# Swapping residues in a nanobody against a Campylobacter tetratricopeptide repeat protein

The target is a tetratricopeptide repeat protein from Campylobacter: MQKDLMSCYAGFGDTLYKMGDFNGAYVKHAVAFGICEEVFGTDGVNLLRAKYYALMAGDLAGLGNKKEALQNYEKALKIANKILEKNGDKHAKSLKAELESKIKEL

The starting nanobody, numbered sequentially along its chain: EVQLVESGGGVVQPGGSLRLSCAASGFTVSIKYMEWVRQAPGKGPEWVSSIFGRINETLYADSVKGRFTISRDNSKNTLYLQMNSLRPEDTALYYCARGVSMHGFDFGDDDYYSSQGTLVTVSS

The predicted pose of the binder on its target:
Amino acid sequence: MQKDLMSCYAGFGDTLYKMGDFNGAYVKHAVAFGICEEVFGTDGVNLLRAKYYALMAGDLAGLGNKKEALQNYEKALKIANKILEKNGDKHAKSLKAELESKIKEL
Amino acid sequence: EVQLVESGGGVVQPGGSLRLSCAASGFTVSIKYMEWVRQAPGKGPEWVSSIFGRINETLYADSVKGRFTISRDNSKNTLYLQMNSLRPEDTALYYCARGVSMHGFDFGDDDYYSSQGTLVTVSS
Repeated sequence: MQKDLMSCYAGFGDTLYKMGDFNGAYVKHAVAFGICEEVFGTDGVNLLRAKYYALMAGDLAGLGNKKEALQNYEKALKIANKILEKNGDKHAKSLKAELESKIKEL
Repeated sequence: EVQLVESGGGVVQPGGSLRLSCAASGFTVSIKYMEWVRQAPGKGPEWVSSIFGRINETLYADSVKGRFTISRDNSKNTLYLQMNSLRPEDTALYYCARGVSMHGFDFGDDDYYSSQGTLVTVSS
């Protein structure tokens, strides 16, 4: 049930992002991230943690907070790289490529 | 097996009302992220409304805000879209979906499920 709560907050944040409410999006994505950490812990090899850092970075970039956005993209990239070193996960590879592209656009 | 079956479409005059239904099986609507999407003839899909069941929140596209209401009936595991003050530009194929959350990032998540659609025609 906590995973469904997390998913609803993430979806809410995504929808607010599409509507241009980047502050609202950040708040909802941060709630989902907090639930993610409660359910899965704070270990550095969790792809879902990387995804939430990336979502929050996108929200911060939408707000014009380039420094904070970069910090969150770099946290996501660090996790994605650790997962790739362990097992070559195709989803981590895709996330890494997207993160590098987003960082260049800052 | 996840299924979404919609109904309630039809022909209505401008200013009229319709209620669309979307019956779900294989999951619980009341705790999920659900949405209505429409596709007008010759156009791409347009998001209409979302309900975030576990948190009891709703959002609407600006084009329908104040006229459409998304809701659910937990006892019937069914999503609804109440459409009032209909306009010719609301003419479209309407379908319901269980949404996925990952804007702009390809995570390979294939949990998106949609219904086939019900046609709503608003014309005099």

Every effect on binding described here, like every structure, comes from computational prediction rather than a lab experiment.

## Candidate 1: S101→P

Consider S101→P in the binder. Relative to the starting nanobody, predicted affinity for the target rises. Serine rests against the target's A10 and hydrogen bonds to its D14. Proline keeps the A10 contact and gives up that bond, while the neighboring binder residue M102 gains packing against target L55.

Proline restricts the backbone, so it may hold this loop in a shape that suits the target. This candidate becomes the parent sequence, the best design so far and the base for further swaps.

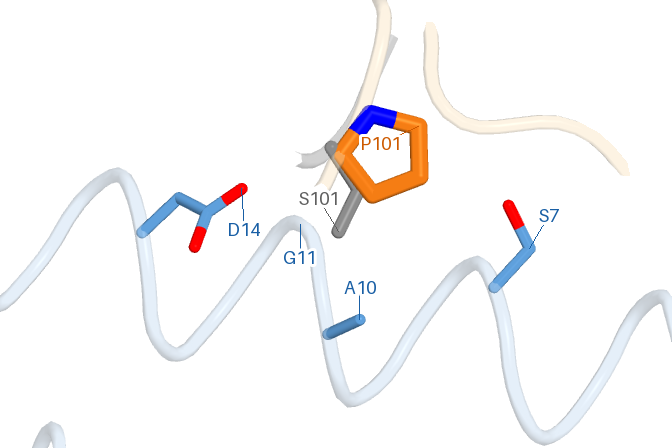
S101→P beside target S7, A10, G11 and D14, with the old side chain in gray, the new one in orange and target residues in blue. In every panel, a dashed line is a polar contact in that particular model; a bond that most other predictions lack is treated as absent in the text.

## Candidate 2: K32→F

The predicted outcome of K32→F is a greatly destabilized complex. Lysine forms a salt bridge with the target's D4, which an uncharged phenylalanine cannot do. That loss is a plausible cause, though the variant cannot be placed reliably enough to read its new contacts.

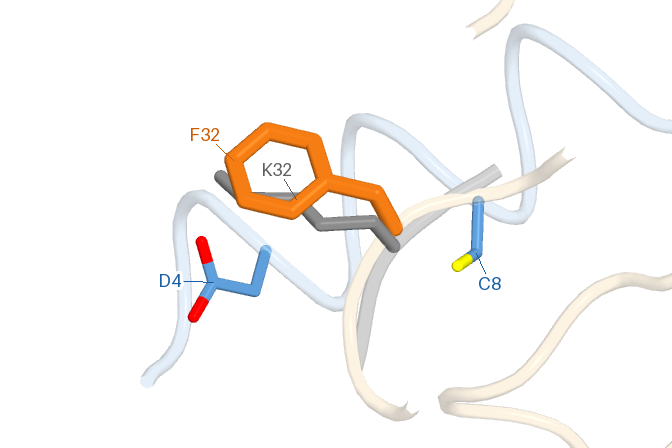
K32→F with the target's D4 and C8.

## Candidate 3: Y33→S

Y33→S likely disfavors complex formation. Tyrosine lies against the target's G11, whereas serine only grazes S7, C8 and G11. Some packing appears elsewhere, but binder F52 and R54 lose contact with target C8, and binder M102 loses its backbone hydrogen bond to target D14. Glycine leaves a hollow on a helix surface, and serine is probably too short to fill it.

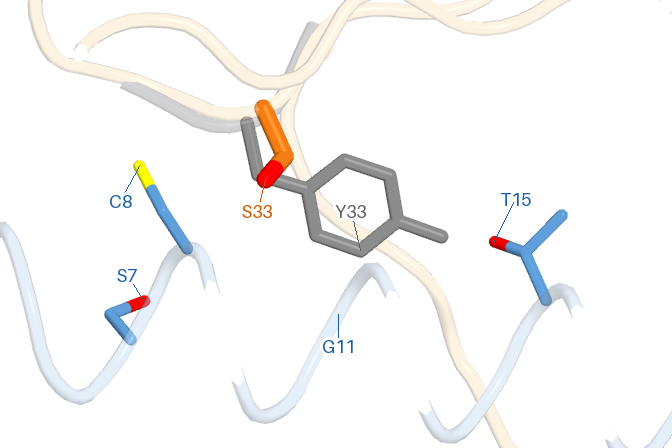
Y33→S near target S7, C8, G11 and T15.

## Candidate 4: M102→N

Carrying M102→N, the modelled complex appears about as stable as that of the parent sequence. Methionine's packing on target Y52 and L55 gives way to packing on D14, and binder F52 loses touch with target C8. Both residues hydrogen bond to D14 through the backbone, which may be why the side chain can change. The parent sequence keeps methionine.

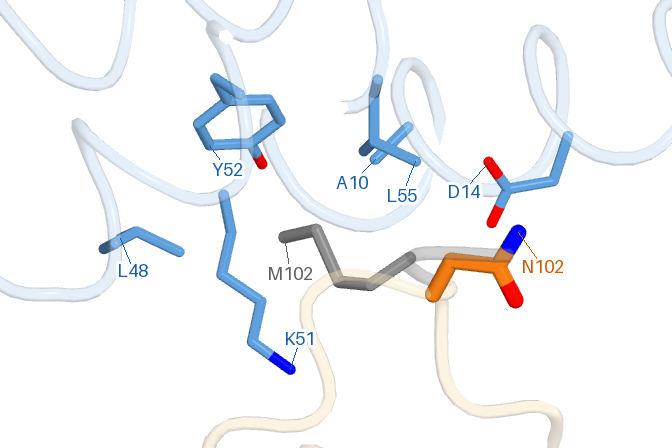
M102→N among target A10, D14, L48, K51, Y52 and L55.

## Candidate 5: K32→Y

All told, the K32→Y variant is predicted to bind the target more weakly. The salt bridge to target D4 disappears, tyrosine merely brushes target C8, and the binder's I31 also comes away from D4. The penalty is smaller than with phenylalanine, but both results suggest that an aromatic ring is a poor substitute for a positive charge here.

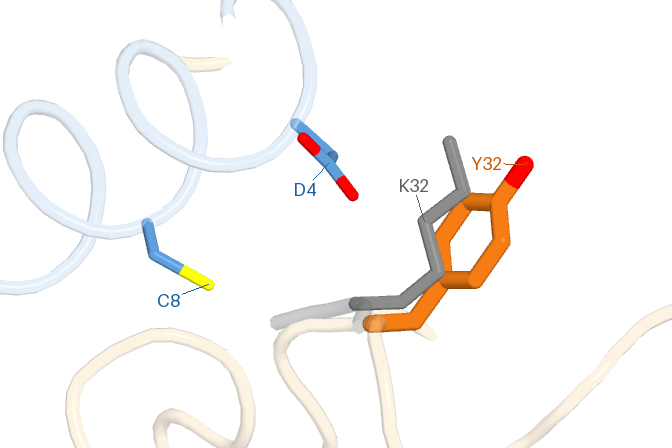
K32→Y alongside target D4 and C8.

## Candidate 6: E57→M

Consider E57→M. Computed affinity falls below that of the parent sequence. Glutamate and methionine both lean on the target's F12, so the contacts do not explain the drop. Having a hydrophobic neighbor does not guarantee that a more hydrophobic side chain will help.

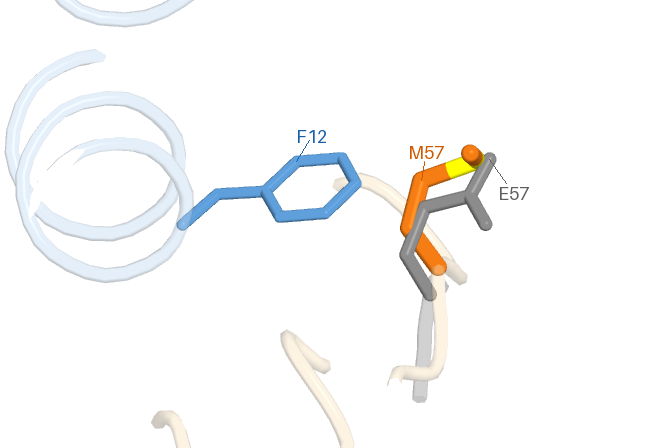
E57→M next to the target's F12.

## Candidate 7: L59→Y

The modelled effect of L59→Y is to destabilize the complex severely. Leucine nestles among target F12, T15, L16 and M19, a largely nonpolar patch well suited to its branched hydrocarbon side chain. With tyrosine, no trustworthy bound arrangement emerges. Its longer, rigid ring and polar tip may not fit the same space.

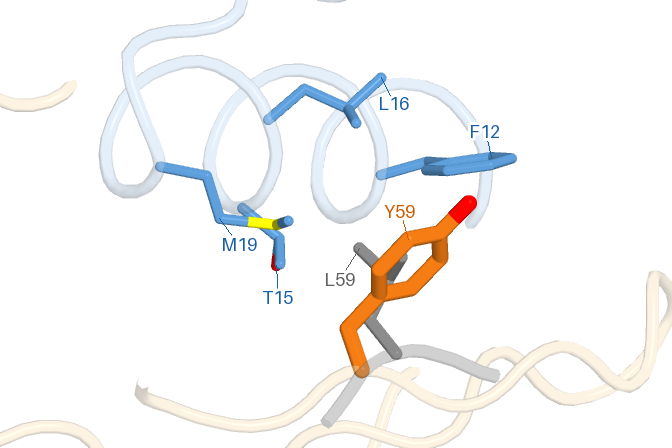
L59→Y with target F12, T15, L16 and M19.

## Candidate 8: I55→E

I55→E likely disfavors complex formation by a wide margin. Isoleucine sits against the target's C8, Y9 and F12, while the glutamate variant's position on the target is uncertain. A reasonable inference is that this greasy surface cannot repay the cost of stripping water from a charged group.

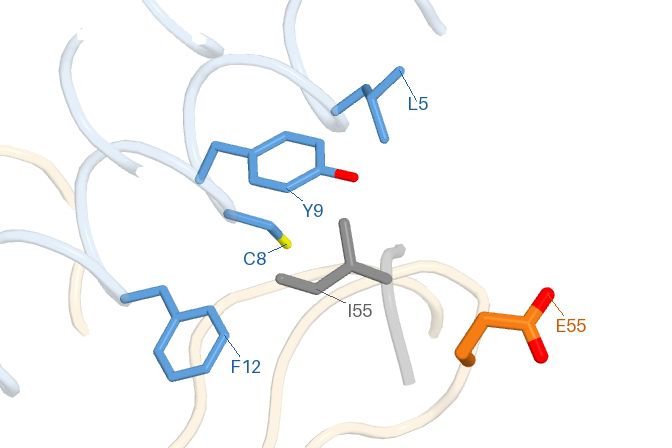
I55→E laid onto the pose of the parent sequence, with target L5, C8, Y9 and F12.

## Candidate 9: N56→G

With N56→G, the predicted complex appears more stable than that of the parent sequence. Neither residue makes lasting contact with the target. Elsewhere, binder H103 gains packing on target L48, while binder F52 leaves target C8 and binder R54 leaves target D4 and L5.

These shifts do not readily account for the gain. Glycine can adopt backbone angles that strain other residues, so it may relax the loop carrying the binder's I55. G56 joins P101 in the parent sequence.

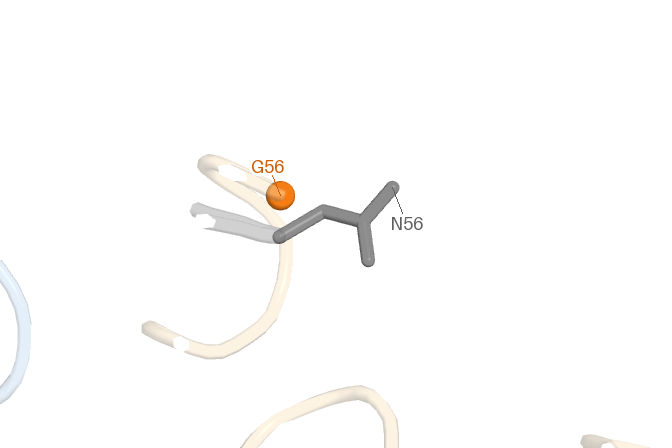
N56→G, with no target residue close enough to be drawn.

## Candidate 10: E57→L

Overall, the E57→L variant is expected to bind far more weakly. Glutamate touches target F12, but the prediction cannot settle where the leucine variant sits. Since methionine also does worse here, the position may prefer a charged or polar end that can face water.

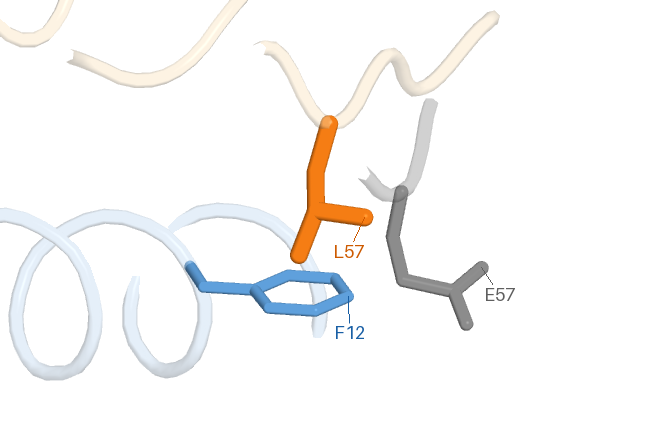
E57→L beside target F12.

## Candidate 11: G99→N

Consider G99→N. Relative to the parent sequence, predicted affinity is raised. Neither glycine nor asparagine touches the target consistently, so contacts offer no explanation. Asparagine might limit the flexibility of the long binding loop that follows it, but that is conjecture. N99 is carried forward with P101 and G56.

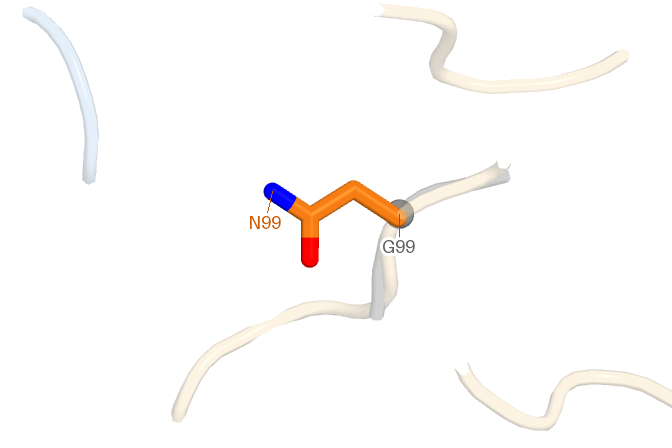
G99→N, with no target residue near enough to show.

## Candidate 12: F52→M

The computed outcome of F52→M is a much less stable complex. The binder's phenylalanine covers target G11, F12 and T15, and the methionine variant yields no dependable placement. A flat, rigid ring can lie closely over a glycine and against another aromatic, a fit that a flexible chain may struggle to reproduce.

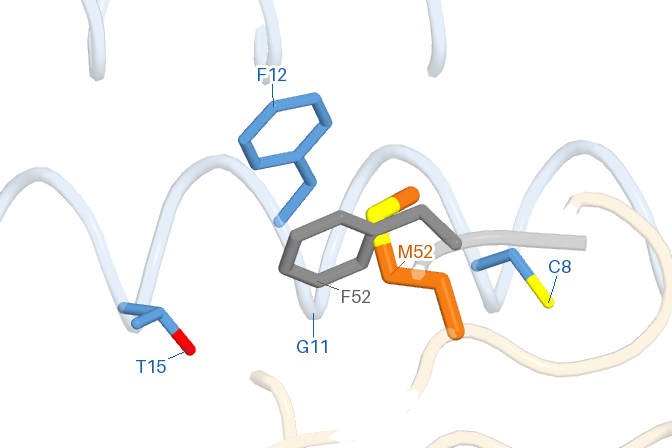
F52→M near target C8, G11, F12 and T15.

## Candidate 13: F105→W

F105→W likely leaves complex formation essentially unaffected. Tryptophan retains phenylalanine's contacts with target L47 and K51 and trades L48 for H91. Meanwhile, binder H103 loses its backbone hydrogen bond to target K51, and binder F107 loses contact with target K3. The larger ring seems to fit without offering a net benefit, so F105 stays.

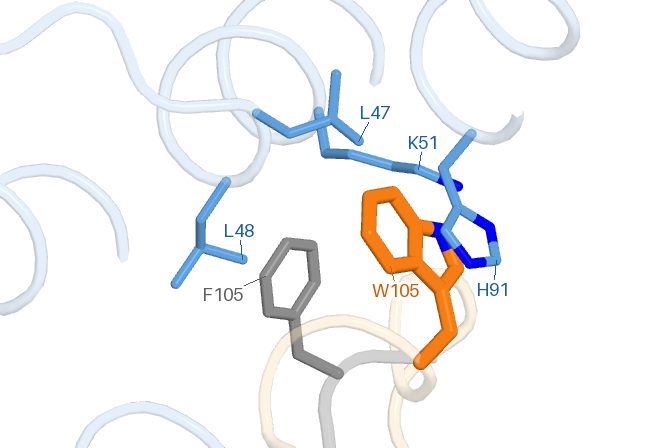
F105→W among target L47, L48, K51 and H91.

## Candidate 14: F52→Y

Carrying F52→Y in the binder, the modelled complex appears less stable than that of the parent sequence. The ring still meets target G11 and F12, but packing on T15 becomes a hydrogen bond. Keeping the ring may explain why tyrosine costs less than methionine. Its hydroxyl, however, may give up more in leaving water than the new bond returns.

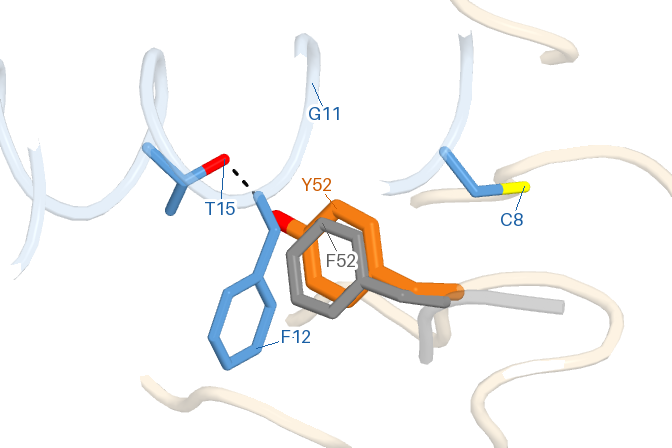
F52→Y with target C8, G11, F12 and T15.

## Candidate 15: P101→Q

All told, the P101→Q variant is predicted to bind much more weakly. In the current parent sequence, proline tucks against target S7 and A10, whereas glutamine only skims D14. The binder's H103 also loses its packing on target L48 and Y52, along with its hydrogen bond to that tyrosine. A longer, more flexible residue seems to unsettle the neighboring loop.

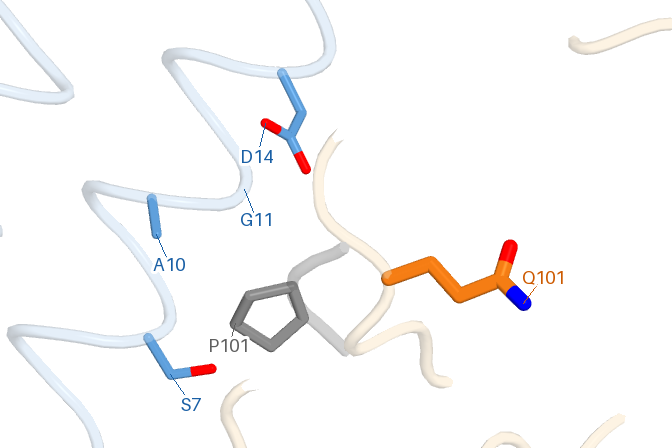
P101→Q beside target S7, A10, G11 and D14.

## Candidate 16: P101→H

Consider P101→H. Predicted affinity drops far below that of the parent sequence. Proline's packing on target S7 and A10 dwindles to a faint contact with S7. Binder M102 loses its backbone hydrogen bond to target D14, and binder F105 parts from target L47. Taken with serine and glutamine, this suggests a site that favors a compact, constrained residue.

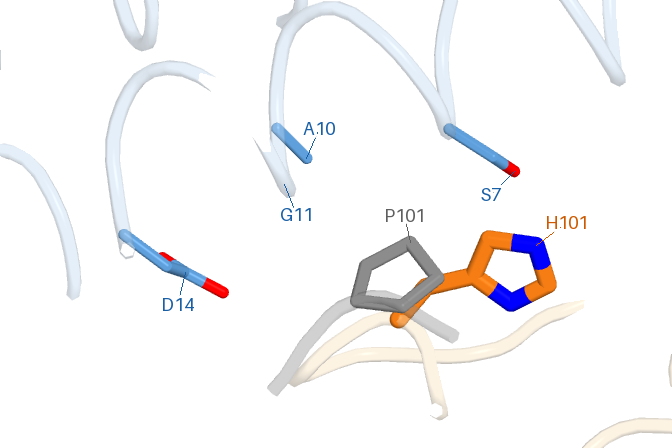
P101→H near target S7, A10, G11 and D14.

## Candidate 17: D110→N

In the prediction, D110→N leaves the stability of the complex about the same. The binder's aspartate lies near the target's D4, another negative charge. Asparagine removes that pairing but makes no persistent contact of its own. Any repulsion is probably mild, perhaps screened by water, and the parent sequence keeps D110.

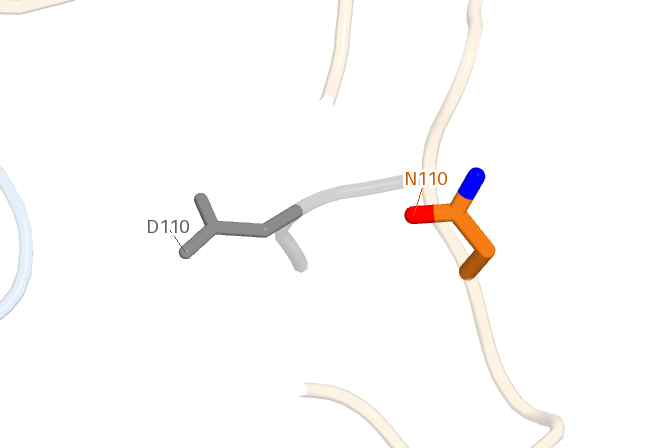
D110→N with the earlier binder laid onto the new pose and no target residue close enough to be drawn.

## The best design: S101→P, N56→G and G99→N

The top design carries these three swaps. It is predicted to bind far better than the starting nanobody, and its interface is modelled with confidence.

Its sequence is: EVQLVESGGGVVQPGGSLRLSCAASGFTVSIKYMEWVRQAPGKGPEWVSSIFGRIGETLYADSVKGRFTISRDNSKNTLYLQMNSLRPEDTALYYCARNVPMHGFDFGDDDYYSSQGTLVTVSS

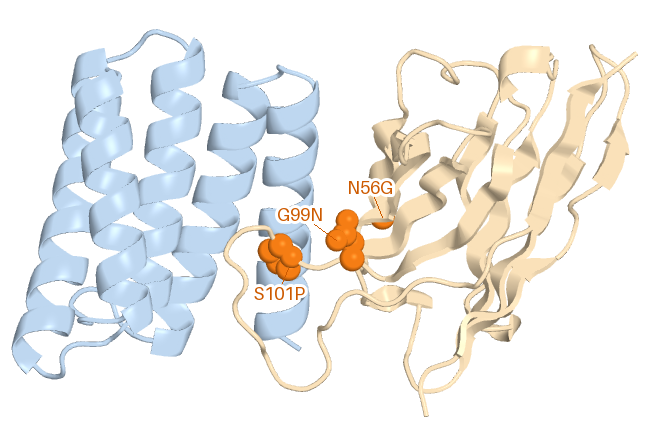
The whole final complex, with the target in pale blue, the binder in pale orange and side chains that differ from the start as orange spheres.

## What this target wants from a binder

The predictions favor close, mostly nonpolar packing along the target helix that spans C8 to M19. On the binder, that means rings at Y33 and F52 over target G11, and branched hydrophobic residues at I55 and L59 around target F12. Binder W47 adds contact with target T15 and M19, though no candidate tests it. Charged residues are preferred at two binder positions: K32, which pairs with target D4, and E57, for less evident reasons.

In the binder's long loop, the predictions favor compact proline at 101, followed by a backbone hydrogen bond from 102 to target D14. Binder H103, F105 and F107 then cover a second patch around target L48. Position 102 accepts methionine or asparagine, and 105 accepts phenylalanine or tryptophan. Glycine at 56 and asparagine at 99 are favored without steady target contact, possibly through loop shape.

The binder changes to avoid, by these predictions, are aromatics at 32, a small residue at 33, a negative charge at 55, hydrophobic replacements at 57 and bulkier residues at 59 or 101. At 52, even adding a hydroxyl that forms a hydrogen bond is disfavored relative to the plain phenylalanine ring.